Engineer: What is the target?

Analyst: A barstar (barnase inhibitor) domain-containing protein from Azonexus hydrophilus, possibly just one domain of it. The site is a largely helical surface mixing nonpolar and acidic side chains. Every structure and outcome here is a computed prediction, with nothing measured at the bench.

Engineer: The target sequence is: MADITVDVKKCQKTTDLLHHLGEALNFPDWYGANFDALFDCLCEASEPSCILLSGLANFATRQPQDFAILLEVLHAACAARAEAEAPLTILIDTPAANVAPWPDA

The starting binder, a nanobody, is: EVKLVESGGGLVQPGGSLRLSCAASGSRFILLIMGWYRQTPGKQRDLVADIRWLGSTNYGDSVKGRFTISRDNTKNTVYLQMNSLKPEDTAVYYCYGKRVYSAPYWGQGTQVTVSS

This is the structural model for those sequences.
Amino acid sequence: MADITVDVKKCQKTTDLLHHLGEALNFPDWYGANFDALFDCLCEASEPSCILLSGLANFATRQPQDFAILLEVLHAACAARAEAEAPLTILIDTPAANVAPWPDA
Amino acid sequence: EVKLVESGGGLVQPGGSLRLSCAASGSRFILLIMGWYRQTPGKQRDLVADIRWLGSTNYGDSVKGRFTISRDNTKNTVYLQMNSLKPEDTAVYYCYGKRVYSAPYWGQGTQVTVSS
């Protein structure tokens, strides 16, 4: 069960996606809407523990290189928090080899 | 802040094998790409191999089929298994790693010498 669902189906540019994530996940003011800042903010946060990103198919089609980077950043943030009190789980509704699937989705 | 520490170099006979390791250290730090370049005196560094966080690999043409790069993300460590070594593989091997927007980080280099 996801603690939060972030709908990104309208995020066609990388900057739109990164800003939307920062807003939806309530990242601090220093978040500069880039992949390195996304990683740092995901690692520093203690909540939410389970995030569903819905609607990534359009971004993946329009920004395939940045989609690959996004998946790596998300997977790495989950790995960095794997031993935390509340480990981070990120699920996506677009098939991707290295992101945990949504249970019952 | 980020340190790359290489190990595993040395002297080996032609046809032999070596395994290089490179560990990244630093607080809460992920290098999305890690890999190896090599350099002989008076020449530019040439790509040997690199590997992305999720396992995608890229090899220099002269090492394909003989070298295998792998990484252990739990240890923030990249490995280079070098088989069927030839004298022309003799070089200083430099570990490198990068985040998305930072300049690459480089190790200090480790000598590999292939000689009978």

Numbering runs sequentially along each chain, with no antibody scheme. How do the two meet at first?

Analyst: The binder's CDR1 loop lies against the target's Phe39, Cys43, Glu72 and Ala76. CDR2 covers the target's helix from Glu72 to Ala79, and CDR3 reaches its Asn34, Phe35, Asp36, Asp40 and Ile69.

Engineer: Every swap is in the binder. Take R52I, in CDR2, where the arginine packs against the target's Glu72 and forms a salt bridge with it. Would that impair recognition?

Analyst: Yes, severely, according to the prediction, and no reliable pose emerges. A short, nonpolar isoleucine may suit this acidic surface poorly. The starting design remains the running best.

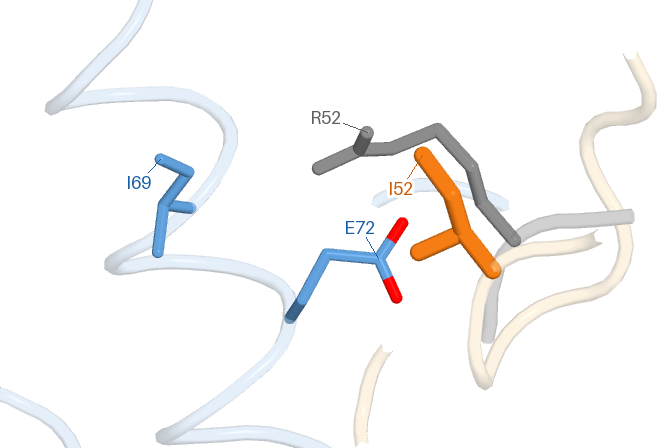
R52I near the target's Ile69 and Glu72, with old side chains gray, new ones orange and target residues blue in the close-ups. In every panel, a dashed line is a polar contact in that particular model; a bond that most other predictions lack is treated as absent in the text.

Engineer: Next are F29N in CDR1 and N58F in CDR2. Neither original residue holds a steady contact. Harmful or helpful?

Analyst: Helpful, the prediction says, so both enter the running best. Asn29 makes no steady contact either, but Phe58 rests against the target's Asp104. The binder's Leu32 and Ile33 gain the target's Trp102, and its Arg28 pairs with Glu44. Meanwhile, the binder's Ile30 leaves Ala76 and its Arg52 loses the Glu72 salt bridge, so that bridge seems dispensable. Engaging the target's tail may explain the gain, though neither swap can be credited alone.

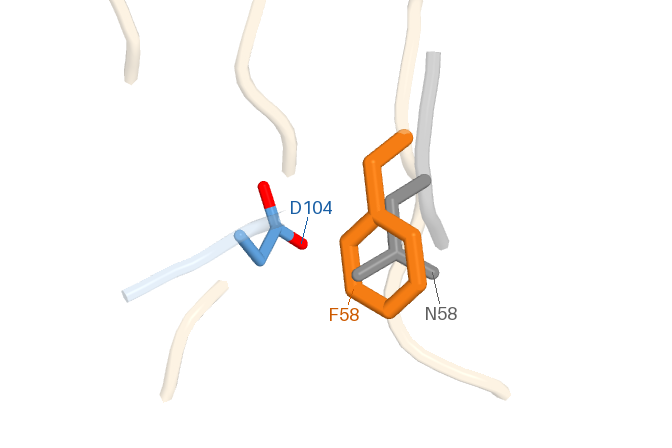
N58F beside the target's Asp104.

Engineer: The binder's Arg28 forms salt bridges with the target's Asp40 and Glu44. Its Trp53 hydrogen-bonds to Glu72 and His75 and covers His75, Ala76 and Ala79. Would R28D with W53M change binding?

Analyst: Yes, predicted binding is much weaker, with no dependable pose. Aspartate would face like charges, and methionine lacks the broad ring that covers the helix. Either could be responsible.

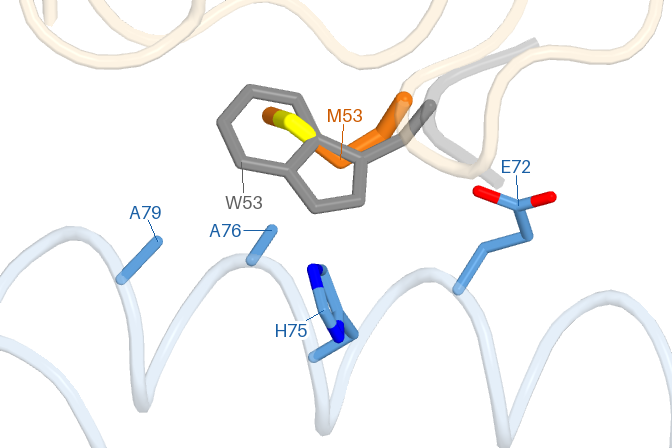
W53M with the target's Glu72, His75, Ala76 and Ala79.

Engineer: The binder's Leu54 packs against the target's Leu71, Glu72 and His75, with a backbone hydrogen bond to Glu72. Its Ser102 only grazes Asp36. Would L54V plus S102E hurt recognition?

Analyst: Badly, in the prediction, which settles on no clear arrangement. Valine may fall short of the helix, or glutamate may repel the target's Asp36.

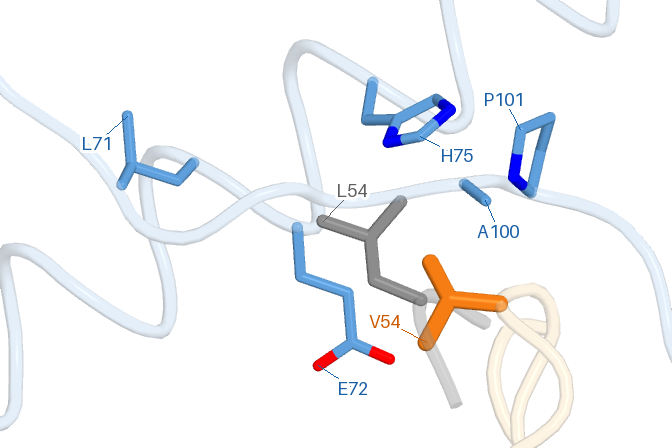
L54V near the target's Leu71, Glu72, His75, Ala100 and Pro101.

Engineer: In CDR3, Val100 sits against the target's Phe35, Ile69 and Trp102, and its backbone bonds to Asp36. Is V100H harmful or helpful?

Analyst: Harmful, as modelled. Histidine keeps only the backbone bond and the Ile69 contact. The binder's Arg52 regains its salt bridge, but it, Leu32 and Ile33 all lose the target's Trp102. A larger, polar ring probably fits this nonpolar patch poorly.

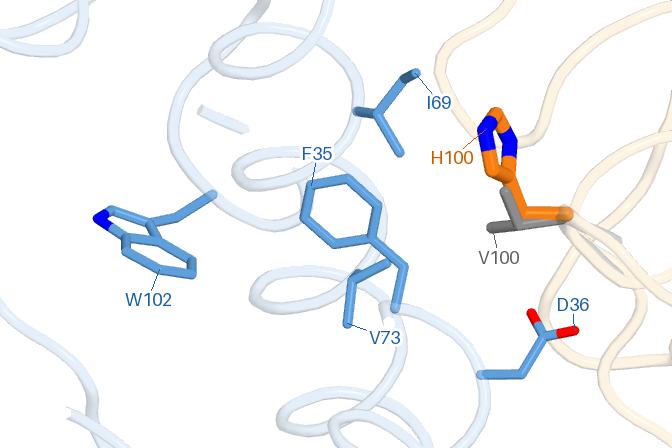
V100H among the target's Phe35, Asp36, Ile69, Val73 and Trp102.

Engineer: The binder's Trp53 still spans the target's His75, Ala76 and Ala79, and its Phe58 touches Asp104. Would W53Y with F58N bind any differently from the running best?

Analyst: Yes, more weakly by prediction. Tyr53 contacts the target's Glu72, His75 and Ala76 but loses Ala79 and the hydrogen bond to His75. Asn58 holds nothing steadily, and the binder's Leu32, Ile33 and Arg52 lose the target's Trp102. That fits Phe58 helping to hold the tail, but the smaller ring at 53 may also cost something.

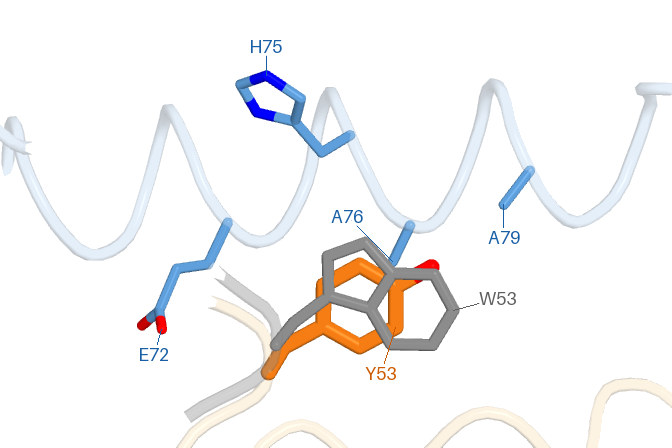
W53Y against the target's Glu72, His75, Ala76 and Ala79.

Engineer: Now W53Y, replacing that same tryptophan, comes with Y101F. The binder's Tyr101 lies against the target's Asn34, Phe35 and Asp36, with a backbone bond to Asp36. Does recognition suffer?

Analyst: It is predicted to. Tyr53 retains only the target's Ala76, and the binder's Leu54 loses Leu71. Phe101 keeps the backbone bond and packs against Phe35 and Ile69. The thinner contact along the helix suggests tyrosine is a poor stand-in for tryptophan.

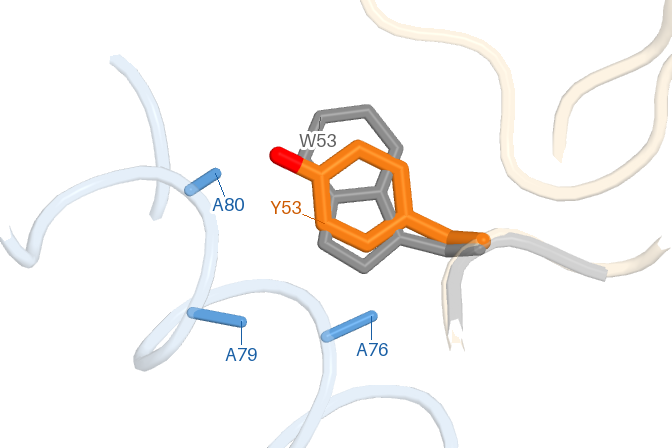
W53Y near the target's Ala76, Ala79 and Ala80, with the old binder laid onto the new pose.

Engineer: What about Y101F, replacing the same tyrosine, with P104E? The binder's Pro104 has no steady contact. Helpful or harmful?

Analyst: Helpful in the prediction, and both join the running best. Phe101 again meets the target's Phe35 and Ile69, while Glu104 makes no stable contact. The binder's Val100 adds packing on Asp36 and Phe39, and its Ser102 hydrogen-bonds to Asp36. Its Arg99 gives up Asp36, and its Leu32 loses Trp102. Shedding the hydroxyl may suit the nonpolar patch, though removing proline could also reshape the loop. This makes W53Y the likelier culprit in the previous step.

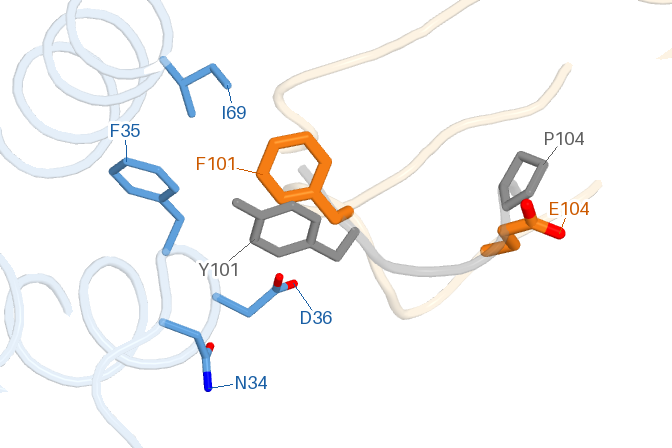
Y101F and P104E, with the target's Asn34, Phe35, Asp36 and Ile69.

Engineer: The binder's Leu54 still contacts the target's Leu71, Glu72 and His75, and its Val100 now touches Phe35, Asp36 and Phe39. Would L54S with V100Y alter binding?

Analyst: Yes, computed binding drops sharply, and no trustworthy pose remains. Serine would give up nonpolar surface, and tyrosine may overfill the valine's space. Their shares can't be separated.

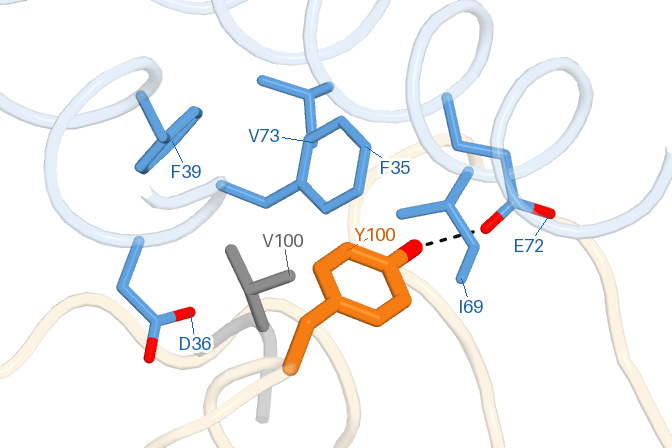
V100Y near the target's Phe35, Asp36, Phe39, Ile69, Glu72 and Val73.

Engineer: Ala103 in the binder's CDR3 has no lasting contact. Would A103V impair recognition?

Analyst: No, predicted recognition stays about level. Valine just brushes the target's Asp36, probably too peripheral to matter. The running best keeps alanine.

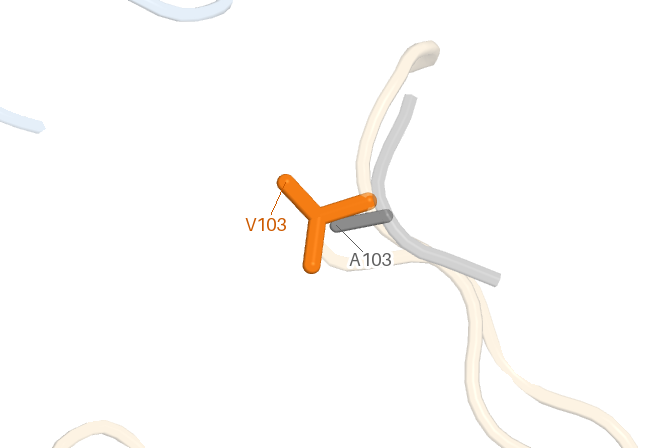
A103V, with no target residue close enough to draw.

Engineer: Consider V100I with F101S. The valine touches the target's Phe35, Asp36 and Phe39, and the phenylalanine packs against Phe35 and Ile69 with a backbone bond to Asp36. Harmful or helpful?

Analyst: Very harmful, as computed. Ile100 keeps the valine's contacts and adds the target's Val73, but Ser101 offers only a hydrogen bond to Asp36. The binder's Leu32 loses Phe39 and Ala76, and its Ser102 loses a backbone bond to Asp36. The missing aromatic ring is the likelier cause, although isoleucine might crowd its neighbors.

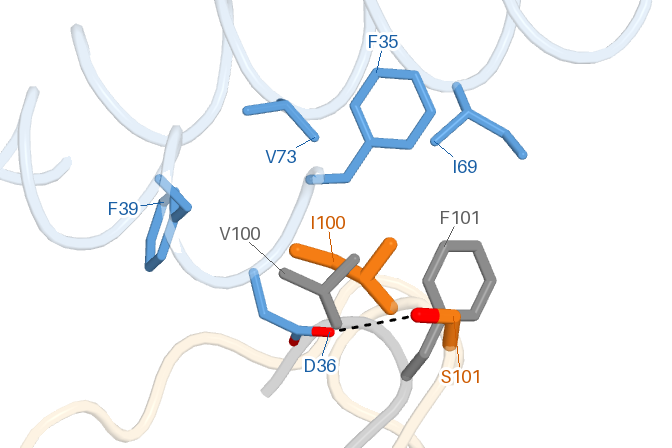
V100I and F101S with the target's Phe35, Asp36, Phe39, Ile69 and Val73.

Engineer: The binder's Arg28 pairs with the target's Asp40 and Glu44. Would R28K make a difference to binding?

Analyst: Essentially none is predicted. Lysine pairs with Glu44 alone, which suggests that keeping a positive charge matters more than reaching both acids. Arginine stays.

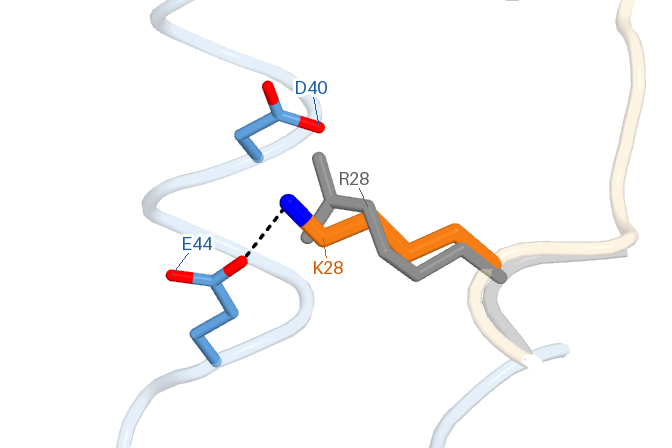
R28K facing the target's Asp40 and Glu44.

Engineer: Lys98, in the binder's CDR3, has no steady partner. Would K98R impair recognition?

Analyst: No, recognition is predicted to improve, and Arg98 enters the running best. It only skims the target's Trp102 and Ala105. However, the binder's Leu32 regains Trp102, and its Arg52 packs against Glu72 and hydrogen-bonds to the backbone of the target's Pro103. Arginine may help indirectly by settling the tail, since its own contacts explain little.

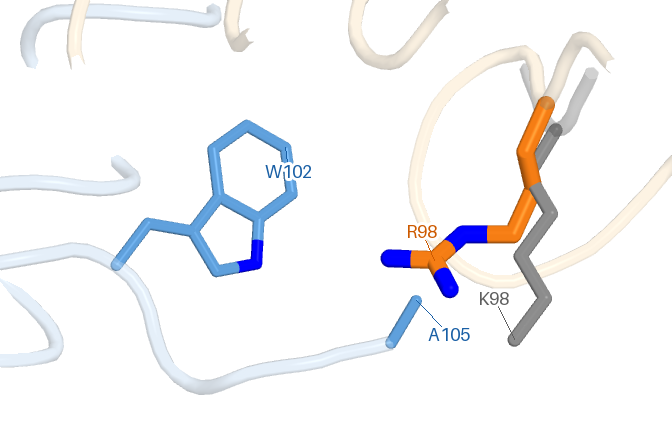
K98R near the target's Trp102 and Ala105.

Engineer: The binder's Val100 now contacts the target's Phe35, Asp36, Phe39 and Trp102. Is V100G helpful or harmful?

Analyst: The prediction makes it severely harmful. Glycine scarcely reaches the target's Asp36, and the binder's Leu32 loses Glu72, Ala76 and Trp102. Removing the side chain probably leaves a cavity and loosens the loop. With the histidine result, this points to a compact nonpolar residue here.

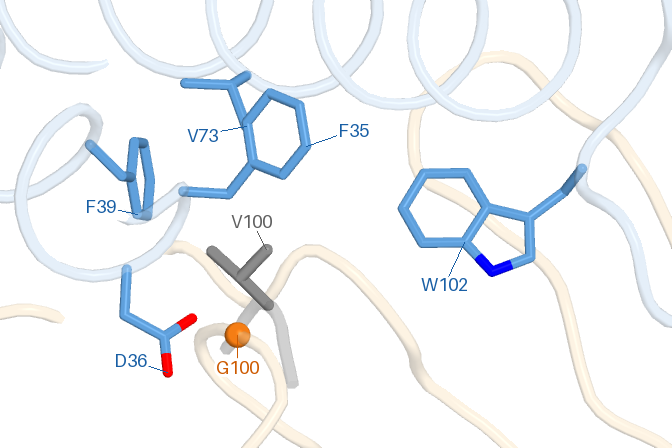
V100G among the target's Phe35, Asp36, Phe39, Val73 and Trp102.

Engineer: The binder's Arg99 lies against the target's Phe39 and forms a salt bridge with Asp40. Would R99L change binding?

Analyst: Yes, it is expected to weaken. Leucine packs against the target's Asp36 and Phe39 but cannot pair with Asp40. The binder's Val100 gains a backbone bond to Asp36 yet loses Phe39, its Phe58 loses Asp104, and its Phe101 loses Trp102. Arginine probably suits this spot because it offers both a packing surface and a charge.

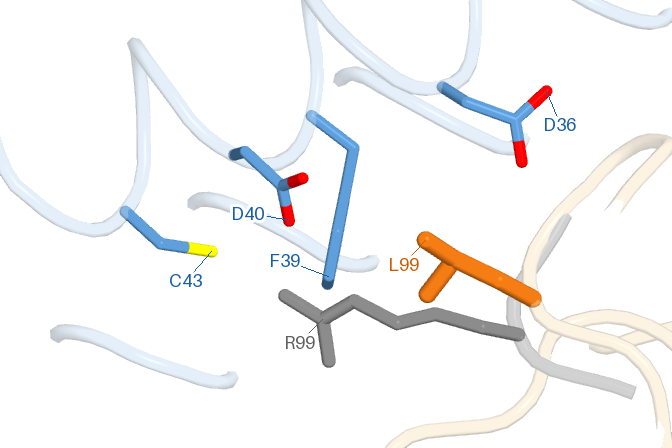
R99L beside the target's Asp36, Phe39, Asp40 and Cys43.

Engineer: In CDR1, Ile30 touches the target's Phe39 and Ala80, while Leu32 touches Phe39, Glu72, Val73, Ala76 and Trp102. Would I30P with L32F damage recognition?

Analyst: Yes, heavily, with no convincing pose predicted. Proline may distort the loop, or phenylalanine may be too bulky for such an enclosed position.

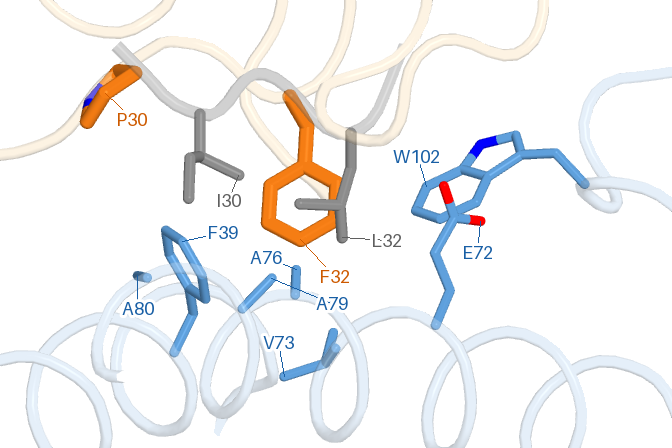
I30P and L32F near the target's Phe39, Glu72, Val73, Ala76, Ala79, Ala80 and Trp102.

Engineer: And I30R alone, replacing that isoleucine against the target's Phe39 and Ala80? Harmful or helpful?

Analyst: Strongly harmful, as modelled, and the pose shifts. Arg30 forms salt bridges with the target's Asp40 and Glu44 and touches Cys43. The binder's Arg28 packs against the target's Trp30 and Asp40, and its Arg52 pairs with Glu72, but its Leu32 loses Phe39, Val73 and Ala76. The new charge pairs apparently can't repay the lost nonpolar packing.

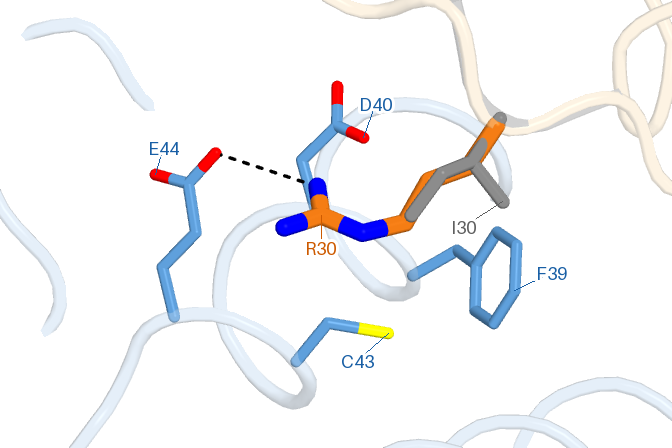
I30R near the target's Phe39, Asp40, Cys43 and Glu44, with the old binder laid onto the new pose.

Engineer: Which design comes out best overall?

Analyst: The one carrying F29N, N58F, K98R, Y101F and P104E. It is predicted to bind far better than the start, with a confidently modelled interface.

Its sequence is: EVKLVESGGGLVQPGGSLRLSCAASGSRNILLIMGWYRQTPGKQRDLVADIRWLGSTFYGDSVKGRFTISRDNTKNTVYLQMNSLKPEDTAVYYCYGRRVFSAEYWGQGTQVTVSS

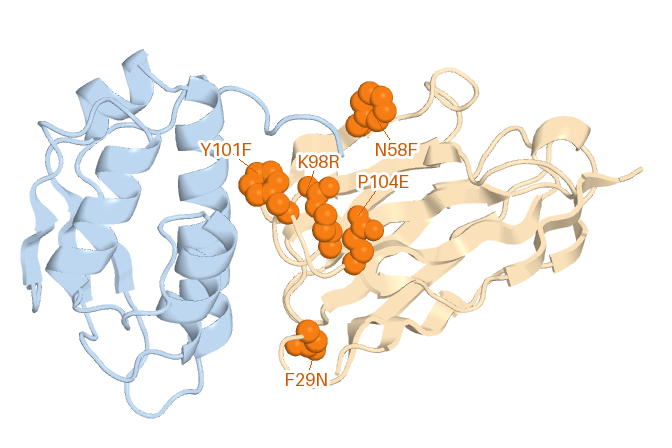
The final complex, with the target pale blue, the binder pale orange and side chains that differ from the start as orange spheres.

Engineer: So what does this target want from a binder?

Analyst: The predictions favor a closely fitted nonpolar center, with the binder's Ile30, Leu32, Val100 and Phe101 covering the target's Phe35, Phe39, Ile69, Val73 and Trp102. They favor the binder's broad Trp53 and nonpolar Leu54 along the helix around His75, although Leu54 changes only alongside other swaps.

Around that center, they favor positive side chains at binder positions 28 and 99, facing the target's Asp40 and Glu44, and hydrogen bonds from CDR3 to its Asp36. The binder's Arg52, Phe58 and Arg98 appear to help engage the target's tail.

They disfavor glycine or polar rings at binder position 100, losing the ring at 101, shrinking 53 or 54, replacing Arg52 or Arg99 with nonpolar residues, and probably adding acids opposite the target's own. They also disfavor trading the nonpolar packing at position 30 for extra salt bridges.